A site that mixes exposed aromatic and aliphatic side chains with charged ones poses a double problem: a binder has to cover the nonpolar surface without leaving the neighbouring polar groups short of water or partners. Here the site lay across the strands and loops of a WGR domain-containing protein from Chloroflexota, and the binder was a nanobody. All structures and binding outcomes below were predicted computationally, not measured.

Target sequence: MHTFVNHTGSRAGRRYAVWLQQDLFGQWTLVRFYGSARREPVLRSQVVRSRKEGERLMRQIVRLRLRHGYVEIGDVRK

Starting nanobody: QVQLQESGGGLVQAGGSLRLSCAASRSNLQVIPTNWYRQPPGMQRELVATITHDGRIKYADSVKGRFTISRDRARNTVYLQMNSLKPEDTGVYYCNAHYISKITFEPSTYWGQGTQVTVSS

Predicted starting complex, target first:
């Protein structure tokens, strides 16, 4: 799971999470969750053909978020 | 604090019905999938049903046609309607939910405490 926050300019306070999950029946889903503190966040999902395809798409999303000024939050599980 | 609370278990005769509820704590959580598991006496916990945030549903073969999972988004509650109950359905039923904080975007996974279902012959 990759989670991001943006502190830059007009995007300040925006958050983005992206992860890949396998449902209990083996189907891979790419899930995106994003928004700001002022609005209800949006949850989007898409079924992907394979784990490898999902990982490729997730890497593309991560690169795009970093390019747009998002900073990745480290692993938050304690 | 209560984050995931099950209810609706009990003793019922074979052929009867029960409705289990799994209520999540509030408004700052986005539920992703919610799952029902059961643990029969002396056995391992097994999947019963799943509902994803986008509404995809799947059942274990042993309960297909008898059990129905559903969600009330307004109440942030997932239900398991159990019809045509059999003694083999006896066990402790757990809900398990994956969610993400709407505030911090931090993930969490919770298990309920379980609710006993006993189906007498």
């Amino acid at each position: 799971m990759h989670t991001f926050v943006n502190h830059t300019g007009s995007r300040a306070g925006r958050r983005y999470a992206v992860w890949l999950q396998q449902d209990l029946f083996g189907q891979w889903t790419l899930v995106r969750f994003y928004g700001s503190a002022r609005r209800e966040p949006v949850l989007r999902s898409q079924v992907v053909r394979s784990r490898k395809e999902g990982e490729r798409l997730m890497r593309q999303i991560v690169r795009l978020r970093l390019r747009h000024g998002y900073v990745e939050i480290g692993d938050v599980r304690k | 604090q209560v984050q995931l609370q099950e209810s609706g278990g009990g003793l019922v005769q074979a052929g009867g019905s029960l409705r289990l509820s799994c209520a999540a704590s509030r408004s700052n959580l986005q539920v992703i999938p919610t799952n029902w598991y059961r643990q029969p006496p002396g056995m391992q916990r097994e999947l019963v049903a799943t509902i994803t945030h986008d509404g995809r549903i799947k059942y274990a073969d042993s309960v297909k046609g008898r059990f129905t999972i559903s969600r009330d988004r307004a109440r942030n509650t997932v239900y398991l309607q159990m019809n045509s109950l059999k003694p083999e359905d006896t066990g402790v039923y757990y809900c398990n939910a994956h969610y993400i904080s709407k505030i911090t975007f931090e993930p969490s996974t919770y298990w309920g405490q379980g609710t006993q279902v006993t189906v007498s012959s």

Residues are numbered sequentially along each chain, not by an antibody scheme. Every mutation was in the binder, and each step was made on and compared with the running best, initially the starting design.

## Step 1: H53R/I100K

H53R/I100K was predicted to weaken binding greatly and was discarded. In CDR2, H53 had rested on target L43 and hydrogen-bonded to S45, while I100 in CDR3 had covered target W19 and F33. The variant could not be placed reliably. Burying lysine's charge against this nonpolar patch may have been costly, although arginine could also have contributed.

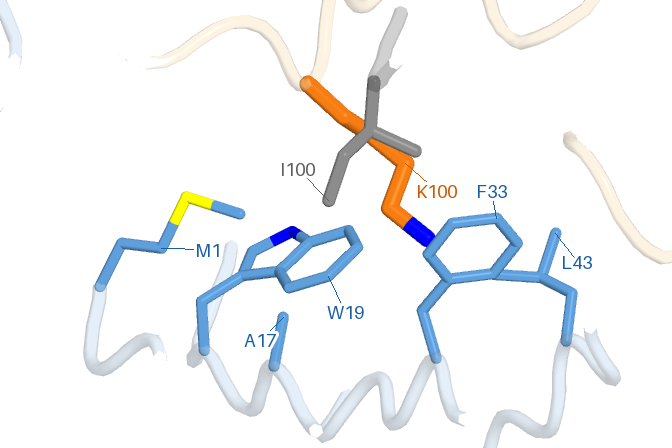
I100K overlaid on the earlier pose near target W19 and F33, with the old side chain gray, the new one orange and target residues blue. Only one of the repeated predictions is pictured each time, with dashes for its possible hydrogen bonds; only those that persist from model to model count as bonds in the text.

## Step 2: Q30D/I32R

With Q30D/I32R in CDR1, the modelled interaction became much weaker, and the starting design stood. Q30 had lain against target F33 and L43, and I32 against target W19. No dependable pose emerged, but a short aspartate and a long, charged arginine were plausibly poor replacements on this hydrophobic surface.

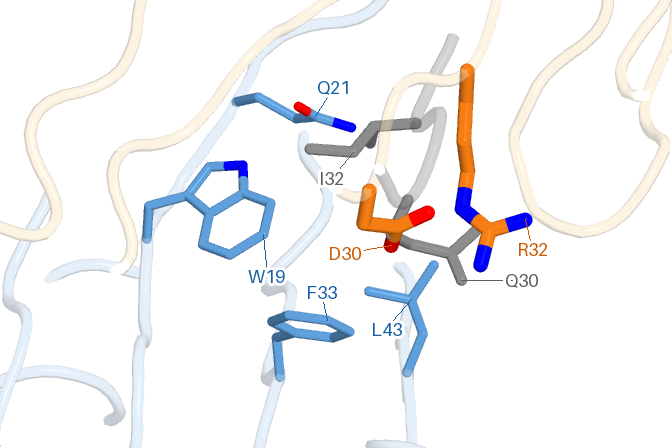
Q30D/I32R superimposed on the earlier pose beside target W19, F33 and L43.

## Step 3: R56L/T104Q

Predicted affinity was lower for R56L/T104Q, which was dropped. R56 in CDR2 had formed a salt bridge with target D23 and hydrogen bonds to Q27 and T29, none of which a leucine side chain can make. T104 in CDR3 had made a backbone hydrogen bond to target R15. The variant's binding mode was uncertain, leaving the cause unresolved.

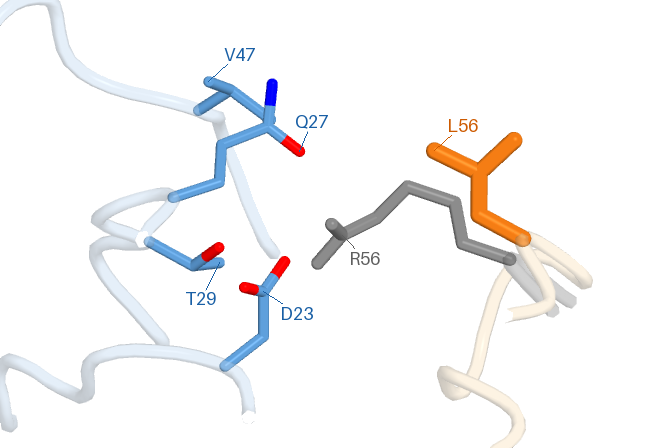
R56L laid onto the earlier pose near target D23, Q27 and T29.

## Step 4: Q30E/H98Q

Q30E/H98Q was predicted to strengthen binding and became the running best. E30, as long as the glutamine it replaced, stayed against target F33 and L43. In CDR3, H98 had lacked a stable partner, whereas Q98 hydrogen-bonded to target Q21. Binder I32 and T52 also gained packing against target L43 and F25, respectively. The amide pairing was a plausible benefit, though neither mutation was tested alone.

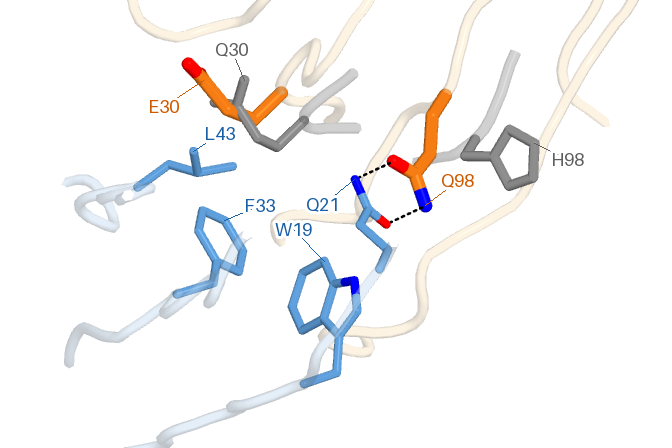
Q30E/H98Q with target W19, Q21, F33 and L43.

## Step 5: I100E/F105Y

The CDR3 pair I100E/F105Y was predicted to be severely damaging and was rejected. I100 had covered target W19 and F33, and F105 had nestled among target R15, Y16, A17, F33, Y34 and P41. No convincing complex was obtained. Both mutations added polar groups that may have been expensive to strip of water.

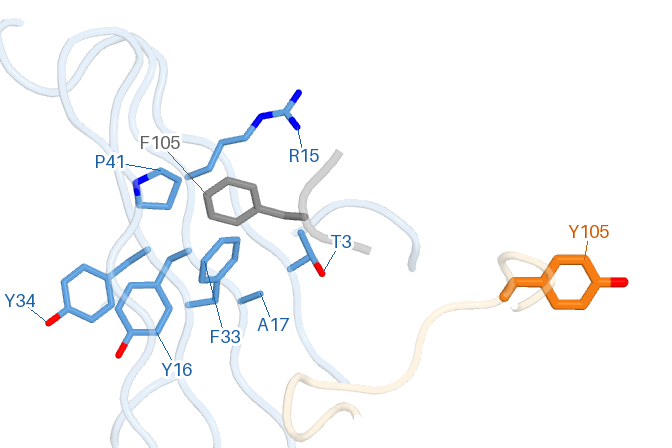
F105Y overlaid on the earlier pose among target R15, Y16, F33 and P41.

## Step 6: N35F/I57F

N35F/I57F weakened the modelled interaction and was not kept. N35 in CDR1 had packed against target L24, and I57 in CDR2 had grazed target F25. Neither phenylalanine found a lasting contact, and the contacts gained in step 4 disappeared, suggesting that the added bulk disturbed the fit.

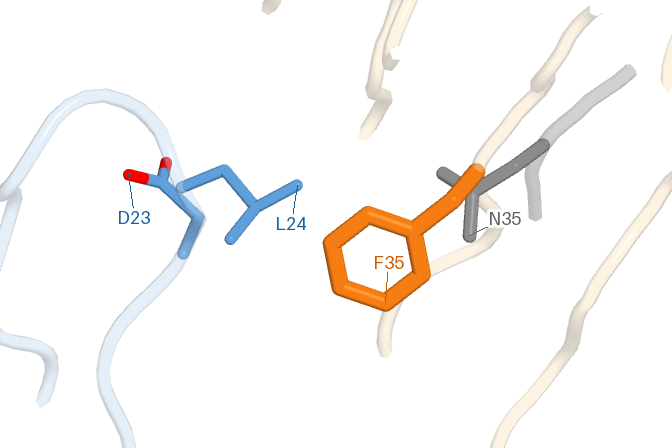
N35F beside target D23 and L24.

## Step 7: I57A/Q98L

Predicted affinity was far lower with I57A/Q98L, so the running best was unchanged. I57 had only brushed target F25, whereas Q98 had supplied a hydrogen bond to target Q21 that leucine cannot form. That loss was a reasonable suspect, but there was no trustworthy pose to confirm it.

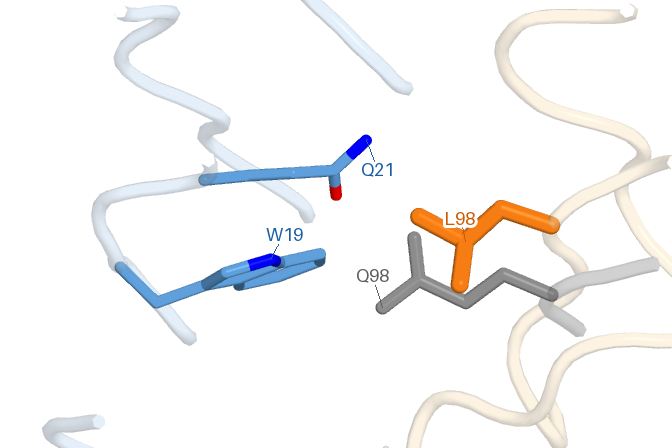
Q98L with target W19 and Q21.

## Step 8: I57A/P107I

I57A/P107I made the modelled interaction stronger, and both mutations were carried forward. In CDR3, P107 had reached target M1 alone, while I107 also lay against target W19, extending the nonpolar cover. A57 had no persistent contact. Binder H53 gained a hydrogen bond to target S45, while binder I32 and R56 lost packing against target L43 and F25, respectively. The presence of I57A here pointed to Q98L as the likelier problem in step 7.

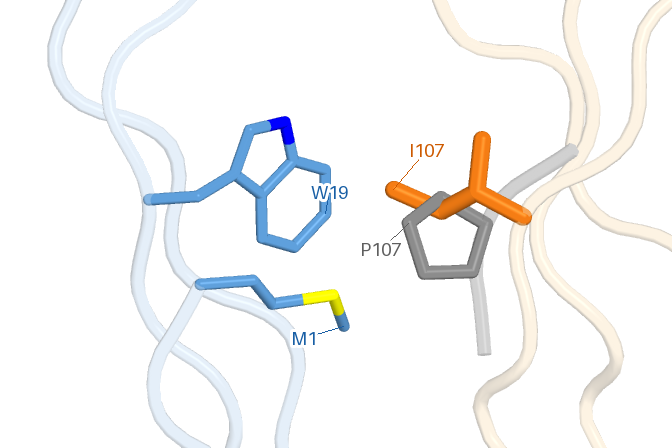
P107I beside target M1 and W19.

## Step 9: Q98G/F105Y

Q98G/F105Y was predicted to weaken binding sharply and was set aside. Glycine gave up the hydrogen bond to target Q21. Y105 bonded to the backbone of target G35 but lost phenylalanine's packing against target T3, A17 and P41. The backbone bonds from binder I103 and T104 to target R15 also vanished, so accommodating the hydroxyl, or the flexible glycine, may have shifted CDR3.

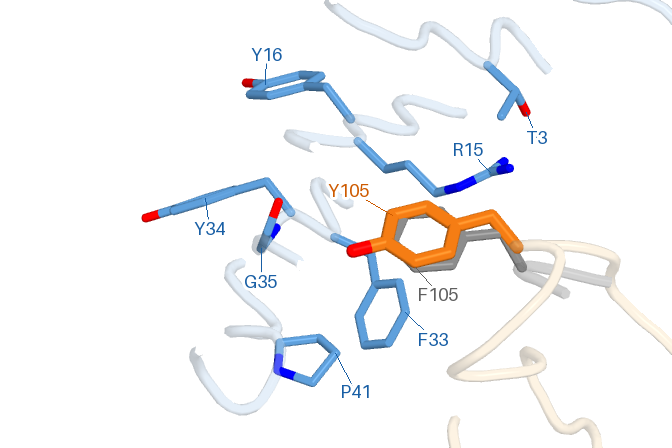
F105Y among target R15, Y16, F33, Y34 and G35.

## Step 10: F105M/I107S

The modelled interaction was much weaker with F105M/I107S, which was discarded. The pair removed the ring seated among target R15, Y16, F33 and their neighbours, along with the branched side chain covering target M1 and W19. Lost hydrophobic packing was a likely cause, though the variant's position could not be established.

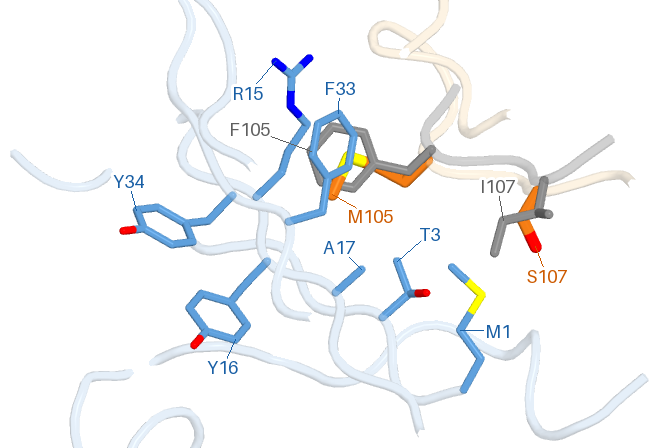
F105M/I107S with target M1, R15, Y16 and F33.

## Step 11: I32R/H53Y

I32R/H53Y was predicted to be highly damaging and was not retained. I32 had contacted target W19, and H53 had packed against target L43 and S45, hydrogen-bonding to the latter. As in step 2, no reliable pose was found. Arginine may suit position 32 poorly, but it had a companion mutation both times.

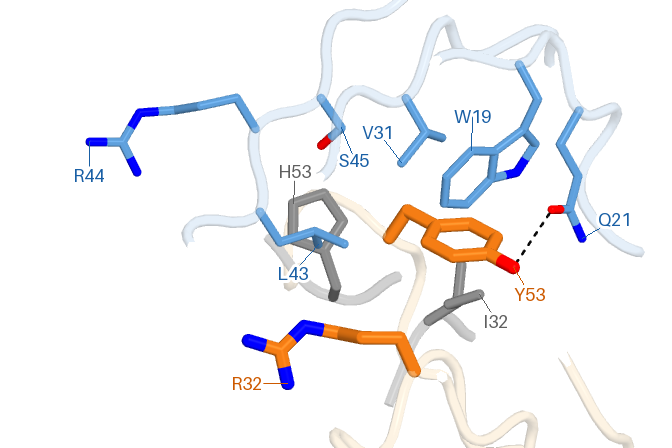
I32R/H53Y near target W19, L43 and S45.

## Step 12: V31T/P33S

Predicted affinity was higher with V31T/P33S, which became the running best. Both CDR1 positions were peripheral: T31, like valine, only skimmed target L43, and S33 lost proline's faint contact with target Q21. Binder T104 also lost its backbone bond to target R15. The contacts did not explain the improvement.

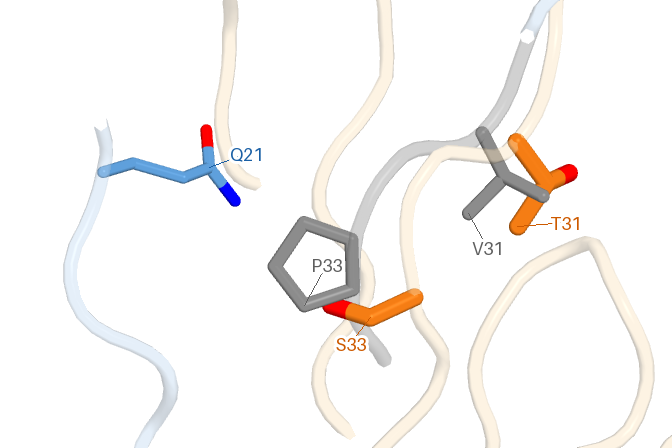
V31T/P33S near target Q21.

## Step 13: Y59T/F105R

Y59T/F105R greatly weakened the modelled interaction and was rejected. Position 59 in CDR2 remained in marginal contact with target F25. F105 had engaged target R15, Y16, A17, F33 and P41, of which R105 kept only F33. Lost packing and a positive charge near target R15 probably outweighed a new hydrogen bond from binder D54 to target S45.

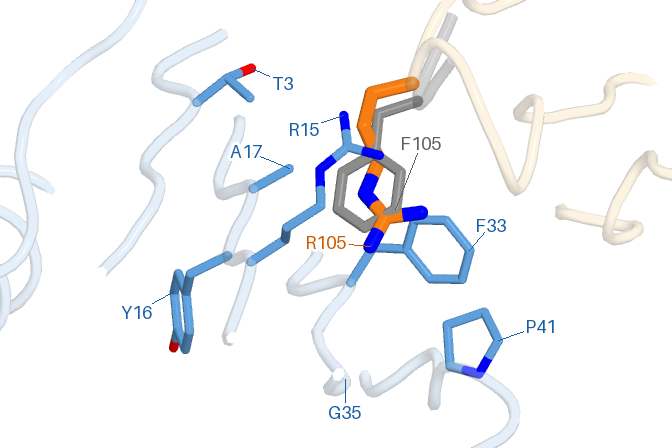
F105R among target R15, Y16, A17, F33 and P41.

## Step 14: T31V/K58Q

T31V/K58Q was predicted to be tolerated, with essentially no change, and the running best stayed. In CDR2, Q58 still lay against target F25 but replaced lysine's salt bridge to target D23 with a hydrogen bond. Binder R56 took up a salt bridge to that aspartate, perhaps compensating. Position 31 still only grazed target L43.

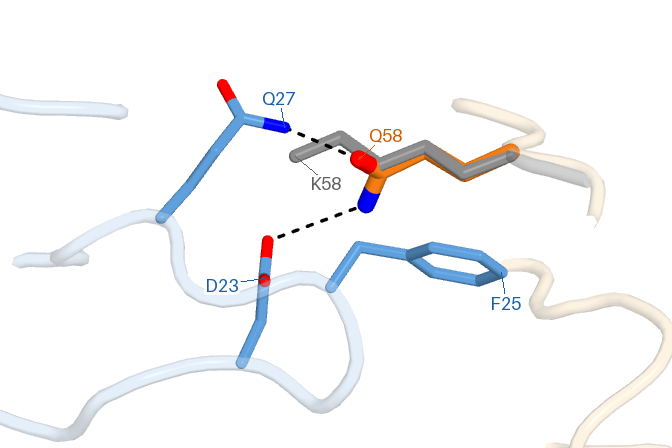
K58Q with target D23, F25 and Q27.

## Step 15: K102R/T104F

K102R/T104F in CDR3 was predicted to weaken binding and was dropped. R102 preserved lysine's salt bridge with target E40 and its packing against P41, while F104 lost threonine's slight contact with target R15. Binder E30 shifted from target L43 toward P41 and E40. Repulsion between the two glutamates, or the unpartnered aromatic ring, may have been responsible.

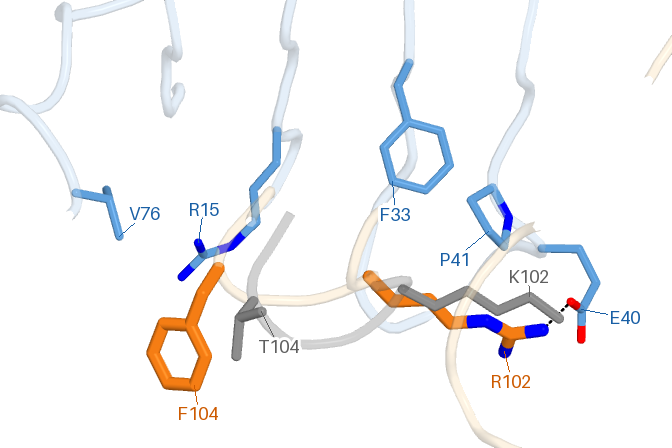
K102R/T104F near target R15, E40 and P41.

## Step 16: H53L/F105M

H53L/F105M gave lower predicted affinity and was not adopted. L53 packed against the target's V31, L43 and S45 but lacked histidine's hydrogen bond. M105 kept target R15 and F33 and reached T3, yet lost Y16, A17 and P41. Contacts around target L24 and F25 also rearranged. Hydrophobicity alone apparently could not replace the two rings.

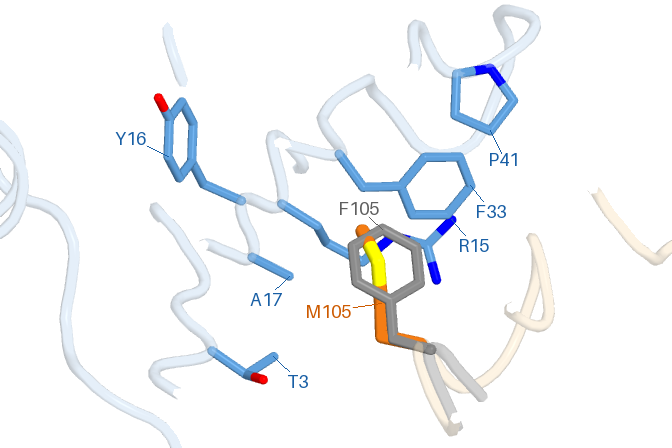
F105M among target T3, R15, Y16, F33 and P41.

## Step 17: E30I/I103E

The modelled interaction became weaker with E30I/I103E, which was discarded. I30 retained target F33 but exchanged L43 for P41. In CDR3, E103 kept the backbone bond to target R15 without adding a salt bridge. These small differences offered no clear explanation.

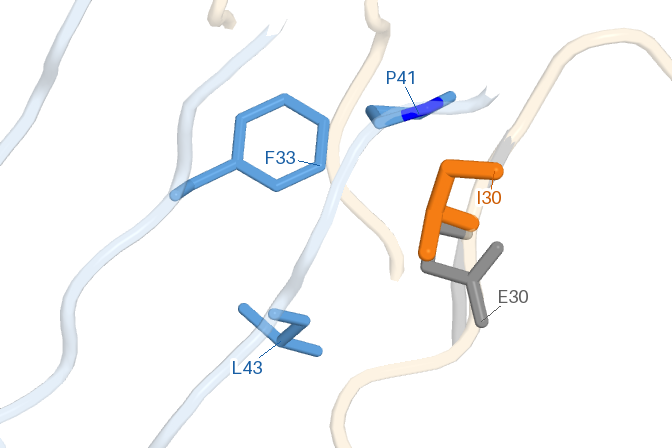
E30I beside target F33, P41 and L43.

## Step 18: T31L/I103R

T31L/I103R was predicted to be damaging and was set aside. L31 remained at the fringe of target L43, R103 kept the backbone bond to target R15, and binder D54 gained a hydrogen bond to target S45. The contacts left the decline unexplained. Variants with either charge at position 103 had now fared worse, hinting at a preference for a nonpolar residue.

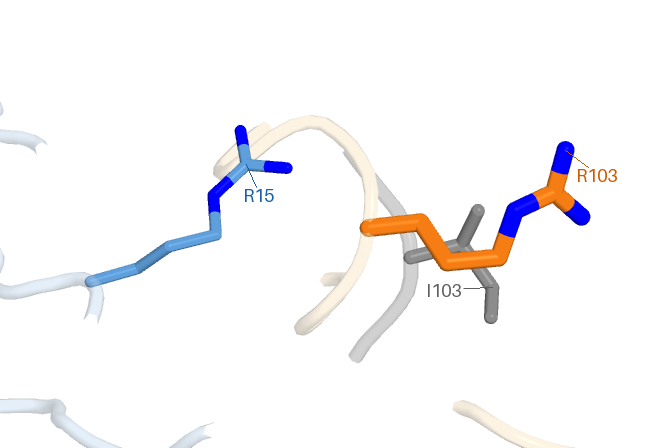
I103R next to target R15.

## Step 19: R56Y/K58E

Predicted affinity was far lower for R56Y/K58E, which was rejected. Y56 traded a hydrogen bond to target S45 for one to Q27 and packing against V47. E58 stayed on target F25 and also bonded to Q27, but put a negative charge beside target D23, where lysine had formed a salt bridge. That repulsion probably contributed, as may binder H53's lost contacts with target R44 and S45.

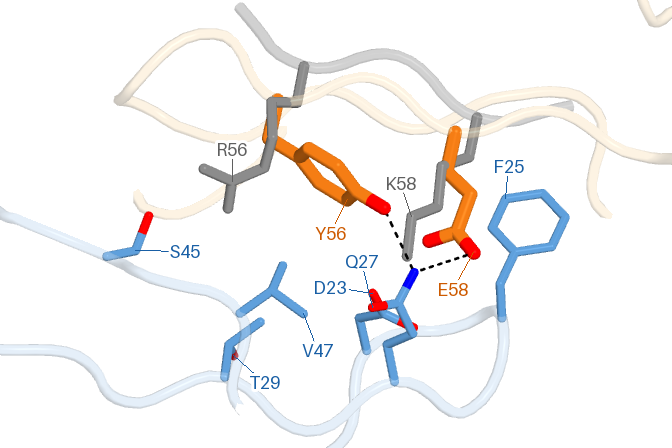
R56Y/K58E with target D23, F25, Q27, S45 and V47.

## The final design and what the target favored

The best design came from step 12 and carried Q30E/V31T/P33S/I57A/H98Q/P107I. Its interface was modelled with confidence, and its predicted binding was much stronger than that of the starting nanobody.

Final nanobody: QVQLQESGGGLVQAGGSLRLSCAASRSNLETISTNWYRQPPGMQRELVATITHDGRAKYADSVKGRFTISRDRARNTVYLQMNSLKPEDTGVYYCNAQYISKITFEISTYWGQGTQVTVSS

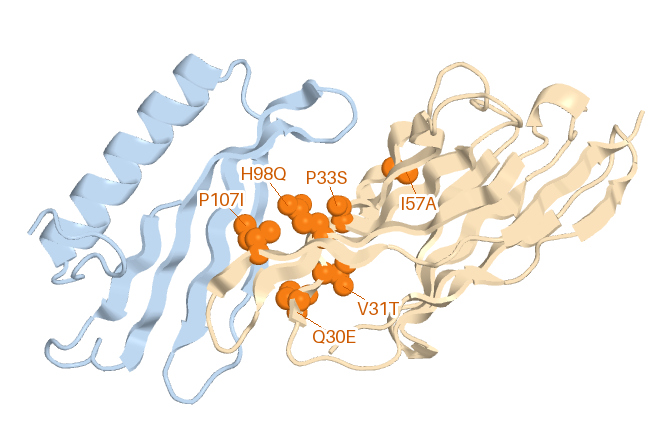
The final complex, with the target pale blue, the binder pale orange and side chains that differ from the start as orange spheres.

Because mutations came in pairs, preferences at single positions remained inferences. The predictions favored nonpolar cover from CDR3: phenylalanine at binder position 105 among target R15, Y16, A17, F33 and P41, isoleucine at 100 over target W19 and F33, and isoleucine at 107 against target M1 and W19. Binder E30 and I32 extended the packing to target L43, while binder N35, Y37, L47 and T50 met the target's L24 and F25 loop.

Around this core, the predictions favored matched polar partners: binder Q98 with target Q21, binder H53 and R56 with target S45, binder K102 with target E40, and a backbone bond from binder I103 to target R15. Facing target D23, position 58 suited lysine, or glutamine when binder R56 supplied the salt bridge.

The predictions disfavored variants that introduced charge at binder positions 32, 100 or 103, placed an acid beside target D23, removed the Q98 amide, or added aromatic bulk that found no partner. Every variant replacing binder H53 or F105 had lower predicted affinity, even when the change to F105 was as small as an added hydroxyl.